# Nanobody variants against 5-carboxymethyl-2-hydroxymuconate isomerase

The target is 5-carboxymethyl-2-hydroxymuconate isomerase from Thiohalophilus.

Target sequence: MPHLIIEYSVDCIDEQQAVTMVDAVFDTAKASGLFETRNIKSRAIPISAYRLGVEGRGFVCVRCRIHAGRSSEQKKQLSGEVVRALRELELGVAAITAEVVDMDPASYTRYYVD

Starting nanobody, numbered sequentially along the chain: EVQLVESGGGLVQPGGSLRLSCAASGFFIEDRIMYWVRQAPGKGLEWVATIMGNSGKTYYVDSVKGRFTISRDNAKKSLYLQMNSLRAEDTAVYYCARRNRNRGPRGSAAERFQYRGQGTLVTVSS

The predicted pose of the binder on its target:
Amino acid sequence: MPHLIIEYSVDCIDEQQAVTMVDAVFDTAKASGLFETRNIKSRAIPISAYRLGVEGRGFVCVRCRIHAGRSSEQKKQLSGEVVRALRELELGVAAITAEVVDMDPASYTRYYVD
Amino acid sequence: EVQLVESGGGLVQPGGSLRLSCAASGFFIEDRIMYWVRQAPGKGLEWVATIMGNSGKTYYVDSVKGRFTISRDNAKKSLYLQMNSLRAEDTAVYYCARRNRNRGPRGSAAERFQYRGQGTLVTVSS
Repeated sequence: MPHLIIEYSVDCIDEQQAVTMVDAVFDTAKASGLFETRNIKSRAIPISAYRLGVEGRGFVCVRCRIHAGRSSEQKKQLSGEVVRALRELELGVAAITAEVVDMDPASYTRYYVD
Repeated sequence: EVQLVESGGGLVQPGGSLRLSCAASGFFIEDRIMYWVRQAPGKGLEWVATIMGNSGKTYYVDSVKGRFTISRDNAKKSLYLQMNSLRAEDTAVYYCARRNRNRGPRGSAAERFQYRGQGTLVTVSS
């Protein structure tokens, strides 16, 4: 962990912008000091079918899946910094949101290829 | 008024190098995402390179990776594109640009990159 999962409106954000979002969210997690850099996984998923209360404006949503045990203050700081970093990208979407989702460490398994 | 002025284009042989410059006025480029885009004869506008305002991180279209380098000099309020190992396919009018935040991928590239200068012609002739 962590897994930083970005969903974005594909009619508003192109692939080059999606790469910049992946990097901004990765760098934010790295700068937080909460994680070993080698464990950070950032990705973007294009969403073609969506509806918002502010129709036609687009969105970016980030789920930060991290191991349980961080404080509420640490989680709020992480989601806040993720939103701030994405705002600086000039994406032109109406909604940018982030949340932190606790994962159970006891059910998490990893393997890295050398 | 916001102005972007490109320069440094010219005629060059394949394998040659050019350095393009973009002078910016009427805004601060150091905090802005800046782009190089190009238009080959008879073709649409194509994204070439990006430099991020805060991080300074750079991104390139695959066809120019390893050959082109985007950079910025904040003291001179200038953006640059160093072009090495030029190919005939690089022949185009080159523009420095800002992105229109209100235009998504469904719009034309001209609308997405509407804030650009007059361009500078690069001709790579065999």

All structures and binding effects here are computed predictions, which only experiments could confirm.

## 1. Positions 33 and 99

Mutating the binder from I to Y at position 33 (CDR1) and R to H at position 99 (CDR3) gives a large predicted loss against the starting design, which remains the reference. I33 rests against target L89 and E90, while R99 forms a salt bridge with target D14 and a hydrogen bond with Q17. The variant cannot be placed reliably; tyrosine may be too bulky, or histidine too short and weakly charged.

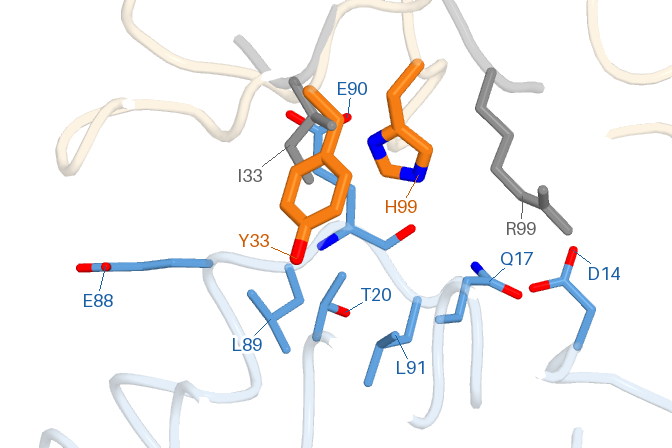
I to Y at position 33 and R to H at position 99, overlaid on the reference pose near target D14, Q17, L89 and E90, with old side chains gray, new ones orange and target residues blue. Only one of the repeated predictions is pictured each time, with dashes for its possible hydrogen bonds; the discussion ignores those that don't recur across predictions.

## 2. Positions 99 and 101

With R to Y at position 99 and R to E at position 101, both in CDR3, the nanobody is predicted to bind far more weakly. Its placement is uncertain. Removing the positive charge beside target D14 and putting an acid where R101 meets target E90 could each disfavor this acidic surface.

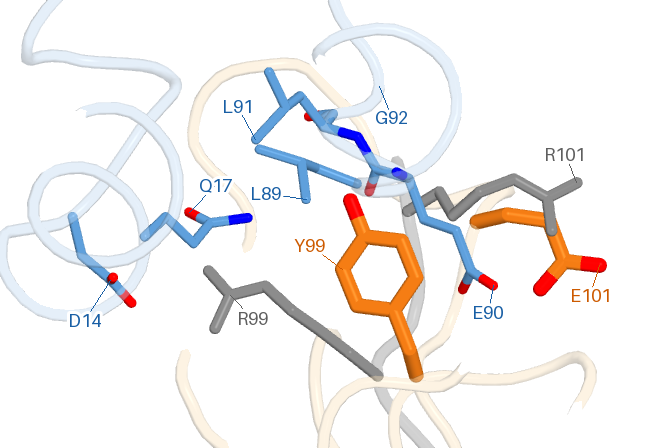
R to Y at position 99 and R to E at position 101, overlaid on the reference pose near target D14, Q17 and E90.

## 3. Positions 59 and 99

Combining Y to R at position 59 (CDR2) with R to I at position 99 is far inferior by the score. Y59 lies against the target helix at V19, T20 and D23, hydrogen bonding to D23. No dependable pose emerges, and losing either this ring or the charge of R99 could be responsible.

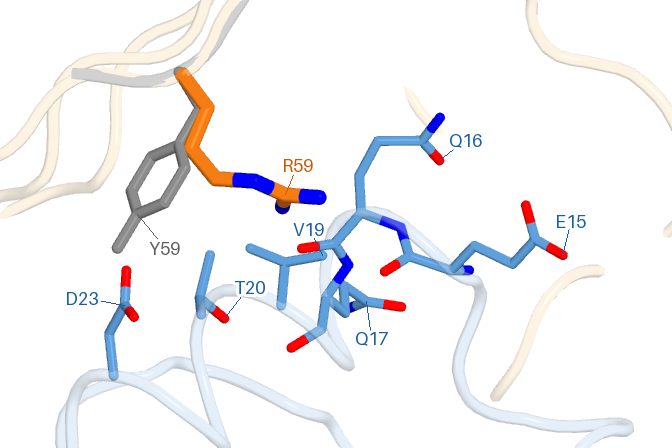
Y to R at position 59, overlaid on the reference pose near target V19, T20 and D23.

## 4. Positions 31, 59 and 106

D to G at position 31 (CDR1), Y to F at position 59 and R to Y at position 106 (CDR3) produce a large predicted loss. In the reference, D31 grazes target E90 and R106 contacts target D11. Phenylalanine lacks the hydroxyl to bond with target D23, but the combined mutations and an unresolved pose leave the cause open.

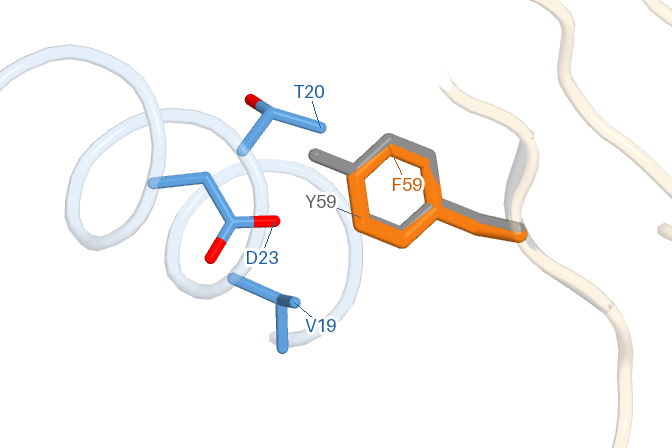
Y to F at position 59, overlaid on the reference pose near target V19, T20 and D23.

## 5. Positions 31, 32 and 54

A variant with D to H at position 31, R to N at position 32 and N to A at position 54 is predicted to bind much more weakly. The two original CDR1 residues only brush target E90, whereas N54 in CDR2 hydrogen bonds to target E88. An alanine side chain cannot make that bond, though without a trustworthy pose this explanation is tentative.

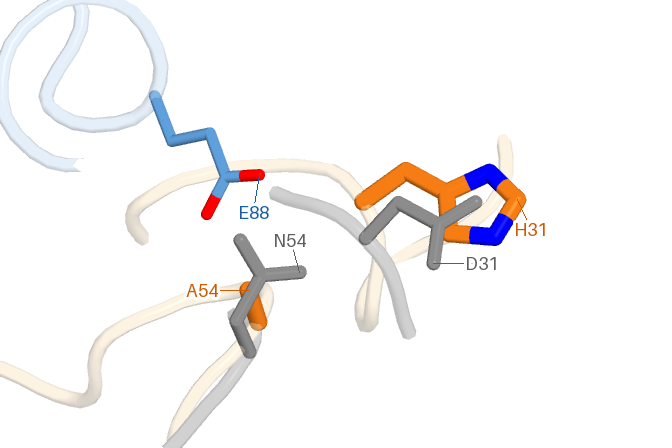
N to A at position 54 and D to H at position 31, overlaid on the reference pose with target E88.

## 6. Positions 54 and 101

N to K at position 54 and R to K at position 101 bring a large predicted gain, and this variant becomes the reference. K101 forms a salt bridge with target E90, where arginine only made contact, while K54 gives up the hydrogen bond to target E88.

The pose also shifts. Binder W47 reaches target V19, binder M52 moves from target T20 to E88, and binder S55 gains a backbone hydrogen bond to E88. Binder K57 loses its salt bridge with target D23. Better charge pairing and the new seating may both help, but neither mutation is tested alone.

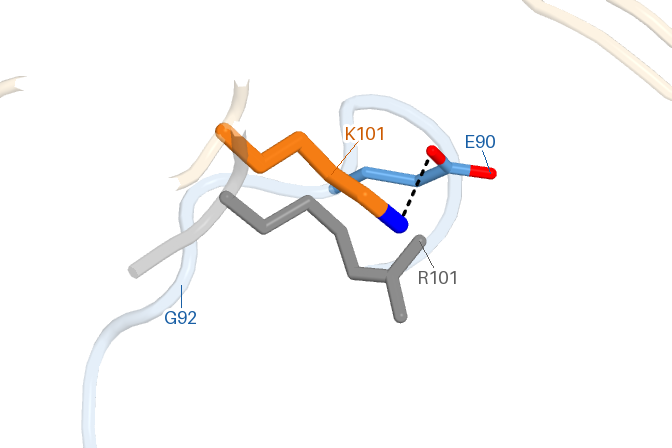
R to K at position 101, with target E90 and G92.

## 7. Positions 52, 99 and 105

M to I at position 52 (CDR2), R to I at position 99 and P to S at position 105 (CDR3) are together inferior by the score. I52 keeps methionine's contacts with target E88 and L89. I99, however, loses arginine's links to target D14, Q16 and Q17, and S105 only skims the target loop that proline covers from D11 to D14. The bridge from K101 to target E90 and the S55 backbone bond also disappear. The CDR3 mutations seem the likelier cause.

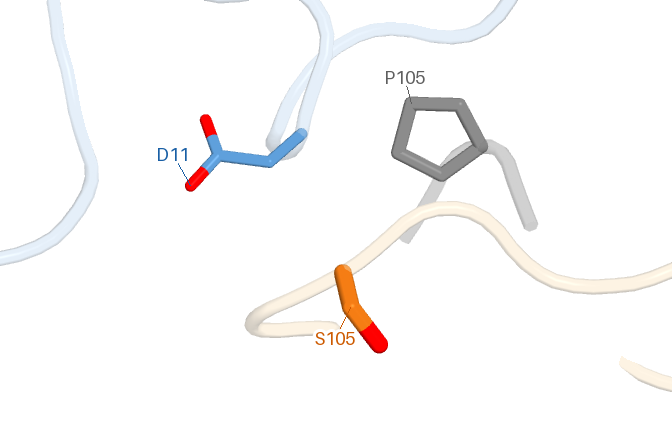
P to S at position 105 near target D11, with the old binder overlaid on the new pose.

## 8. Positions 54, 55 and 59

A large predicted loss follows from K to R at position 54, S to D at position 55 and Y to A at position 59, all in CDR2. In the reference, S55 hydrogen bonds to target E88, and Y59 covers target T20, D23 and A24. The variant has no reliable placement; aspartate may repel E88, and alanine may leave the helix uncovered.

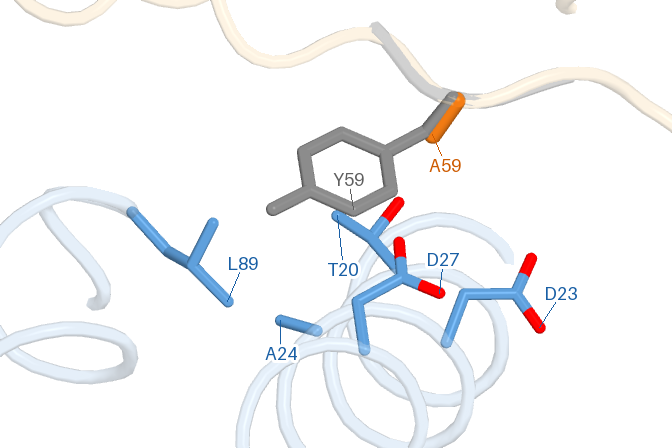
Y to A at position 59, overlaid on the reference pose near target T20, D23 and A24.

## 9. Position 33

With only I to L at position 33, the nanobody is predicted to bind more weakly. Leucine still meets target L89 and E90, but binder K101 loses its salt bridge to E90. The different branching may disturb that neighboring pair.

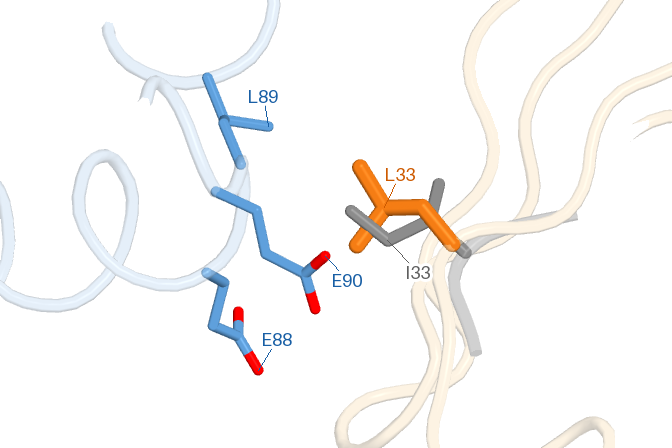
I to L at position 33, with target E88, L89 and E90.

## 10. Positions 33, 52 and 107

The variant carrying I to V at position 33, M to L at position 52 and G to A at position 107 (CDR3) is superior by the score and becomes the reference. V33 keeps target E90 but loses L89, L52 retains target E88 and L89, and position 107 makes no lasting contact either way. Binder R99 loses its hydrogen bond to target Q17. These contacts do not explain the gain.

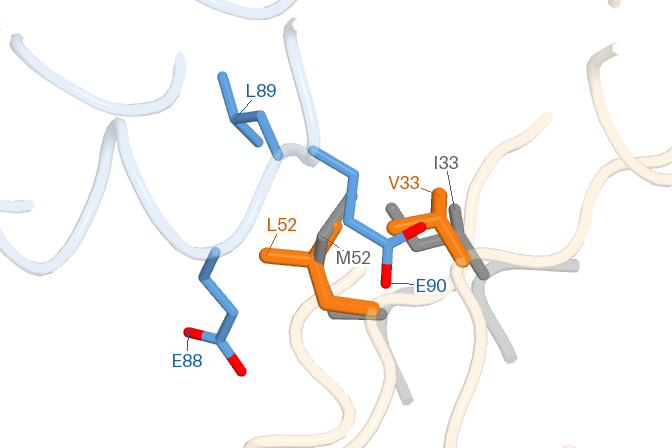
I to V at position 33 and M to L at position 52, with target E88, L89 and E90.

## 11. Position 33

Changing V to I at position 33 yields a predicted gain and is carried forward. The extra carbon restores contact with target L89, plausibly improving the hydrophobic fit. At target E88, binder K57 gains a salt bridge while binder S55 loses its backbone bond. The previous gain therefore probably comes from L52, A107 or both.

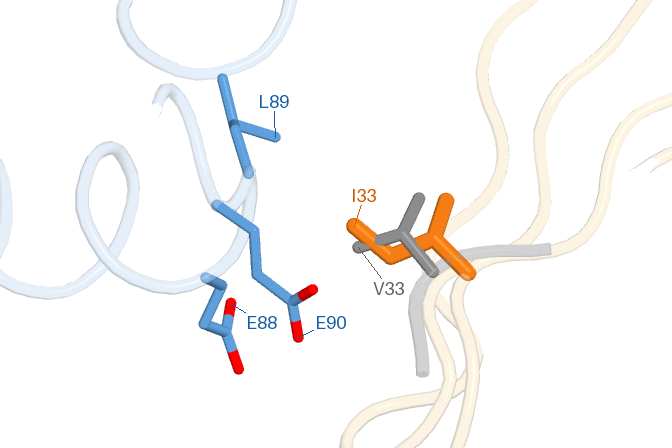
V to I at position 33, with target E88, L89 and E90.

## 12. Position 99

On its own, R to M at position 99 causes a large predicted loss. Arginine pairs with target D14, hydrogen bonds to Q16 and leans on Q17, whereas methionine scarcely reaches Q16. Binder P105 also loses target C12, I13 and D14, suggesting that the charged group helps hold CDR3 against this loop.

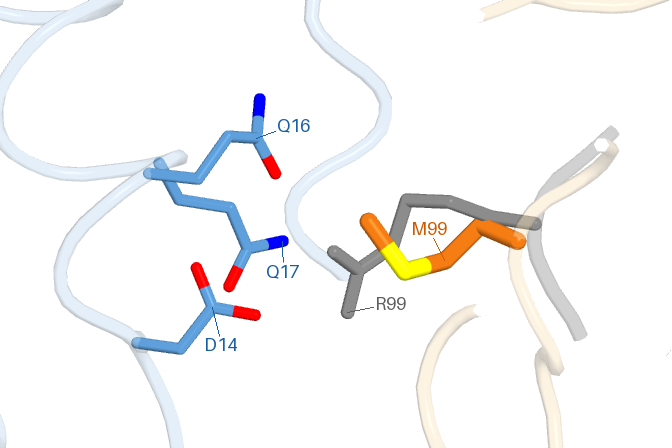
R to M at position 99, with target D14, Q16 and Q17.

## 13. Position 105

P to V at position 105 is inferior by the score. Valine preserves the contacts with target D11 through D14, but binder F113 loses target Q16. Proline's rigid ring may support the shape of CDR3 in a way that valine cannot.

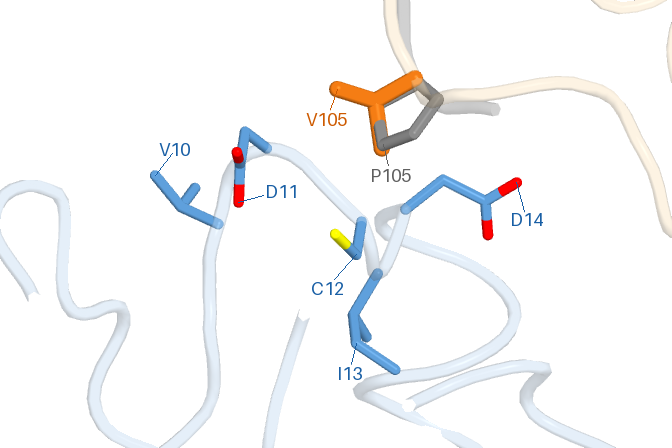
P to V at position 105, with target V10 through D14.

## 14. Positions 59 and 112

With Y to A at position 59 and R to I at position 112 (CDR3), the variant is predicted to bind far more weakly. It lacks both the ring against target T20, D23 and A24 and the salt bridge from R112 to target D14. Its pose is uncertain, and the two effects cannot be separated.

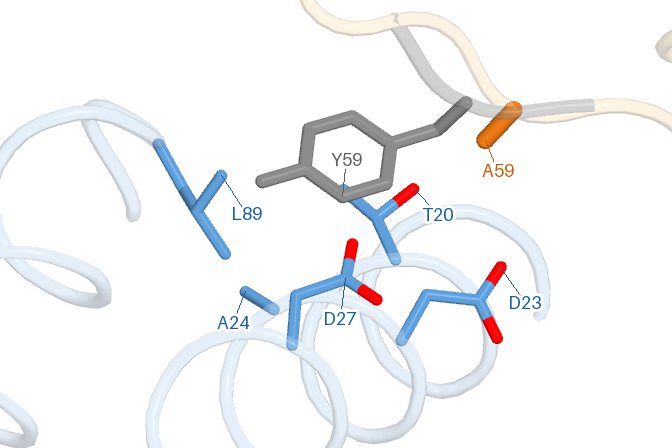
Y to A at position 59, with target T20, D23 and A24.

## 15. Positions 35 and 55

Y to N at position 35 (CDR1) with S to N at position 55 is far inferior by the score. N55 hydrogen bonds to target E88, which serine now only grazes, but N35 loses tyrosine's faint contact with target Q16, and binder F113 also leaves Q16. Y35 may brace nearby binder residues, although the contacts explain the size of the loss poorly.

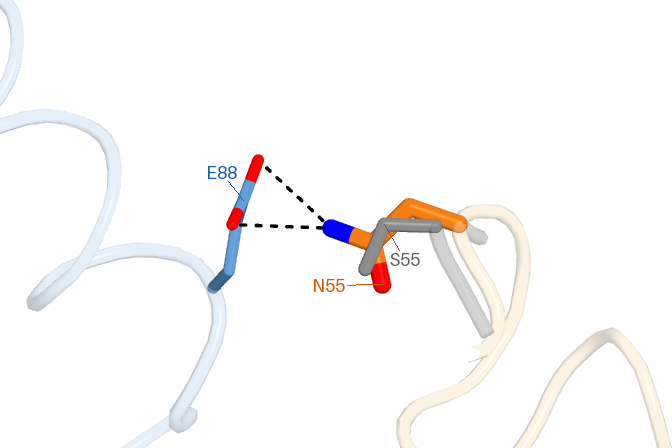
S to N at position 55, with target E88.

## 16. Positions 33, 106 and 114

I to V at position 33, R to G at position 106 and Q to P at position 114 give a large predicted loss. V33 keeps target L89 and E90, and neither CDR3 position contacts the target steadily before or after. Binder S55 regains its backbone bond and K101 meets target G92, but K57 loses its bridge to target E88, and R112 and F113 lose their packing against target D14 and Q16, respectively. Glycine and proline may alter the CDR3 backbone.

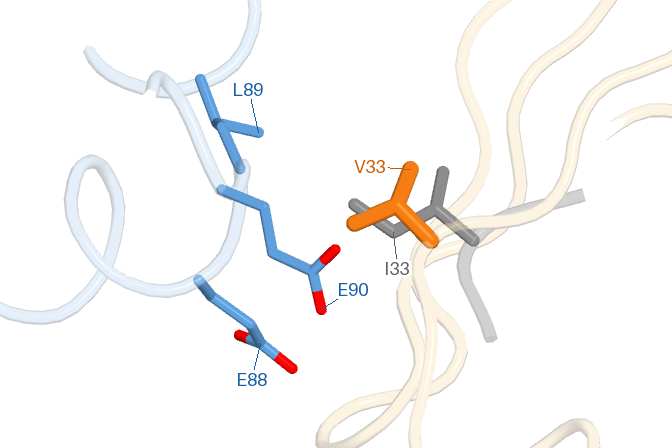
I to V at position 33, with target E88, L89 and E90.

## What the predictions favor

Variant 11 is the best overall and is predicted to bind far more tightly than the start. It carries M to L at position 52, N to K at position 54, R to K at position 101 and G to A at position 107.

Final sequence: EVQLVESGGGLVQPGGSLRLSCAASGFFIEDRIMYWVRQAPGKGLEWVATILGKSGKTYYVDSVKGRFTISRDNAKKSLYLQMNSLRAEDTAVYYCARRNKNRGPRASAAERFQYRGQGTLVTVSS

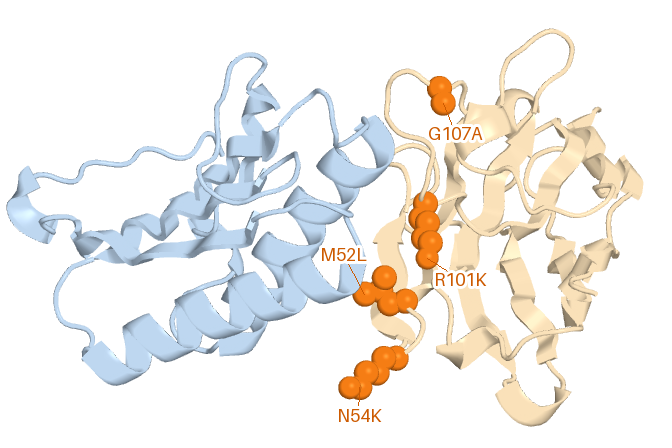
The final complex, with the target pale blue, the binder pale orange and side chains that differ from the start as orange spheres.

The predictions favor positive side chains facing this acidic site. The clearest case is binder R99, which shares target D14 with binder R112. Binder K57 and framework K65 pair with target E88 and D23, respectively, and the lysines at positions 54 and 101 are favored as a pair.

Closely fitting nonpolar and aromatic groups complete the modelled interface. At target L89 and E90, binder position 33 prefers isoleucine to leucine or valine, with L52 alongside. Binder P105 suits the target loop from D11 to D14, while binder W47, Y59 and F113 cover the target helix between Q16 and A24. Every variant replacing Y59 fares far worse, though each carries other mutations.

The predictions argue against removing the charge at position 99, replacing P105 or changing the shape of I33. Less certainly, they disfavor acids near target E88 and E90, loss of binder Y35, and new glycine or proline in CDR3.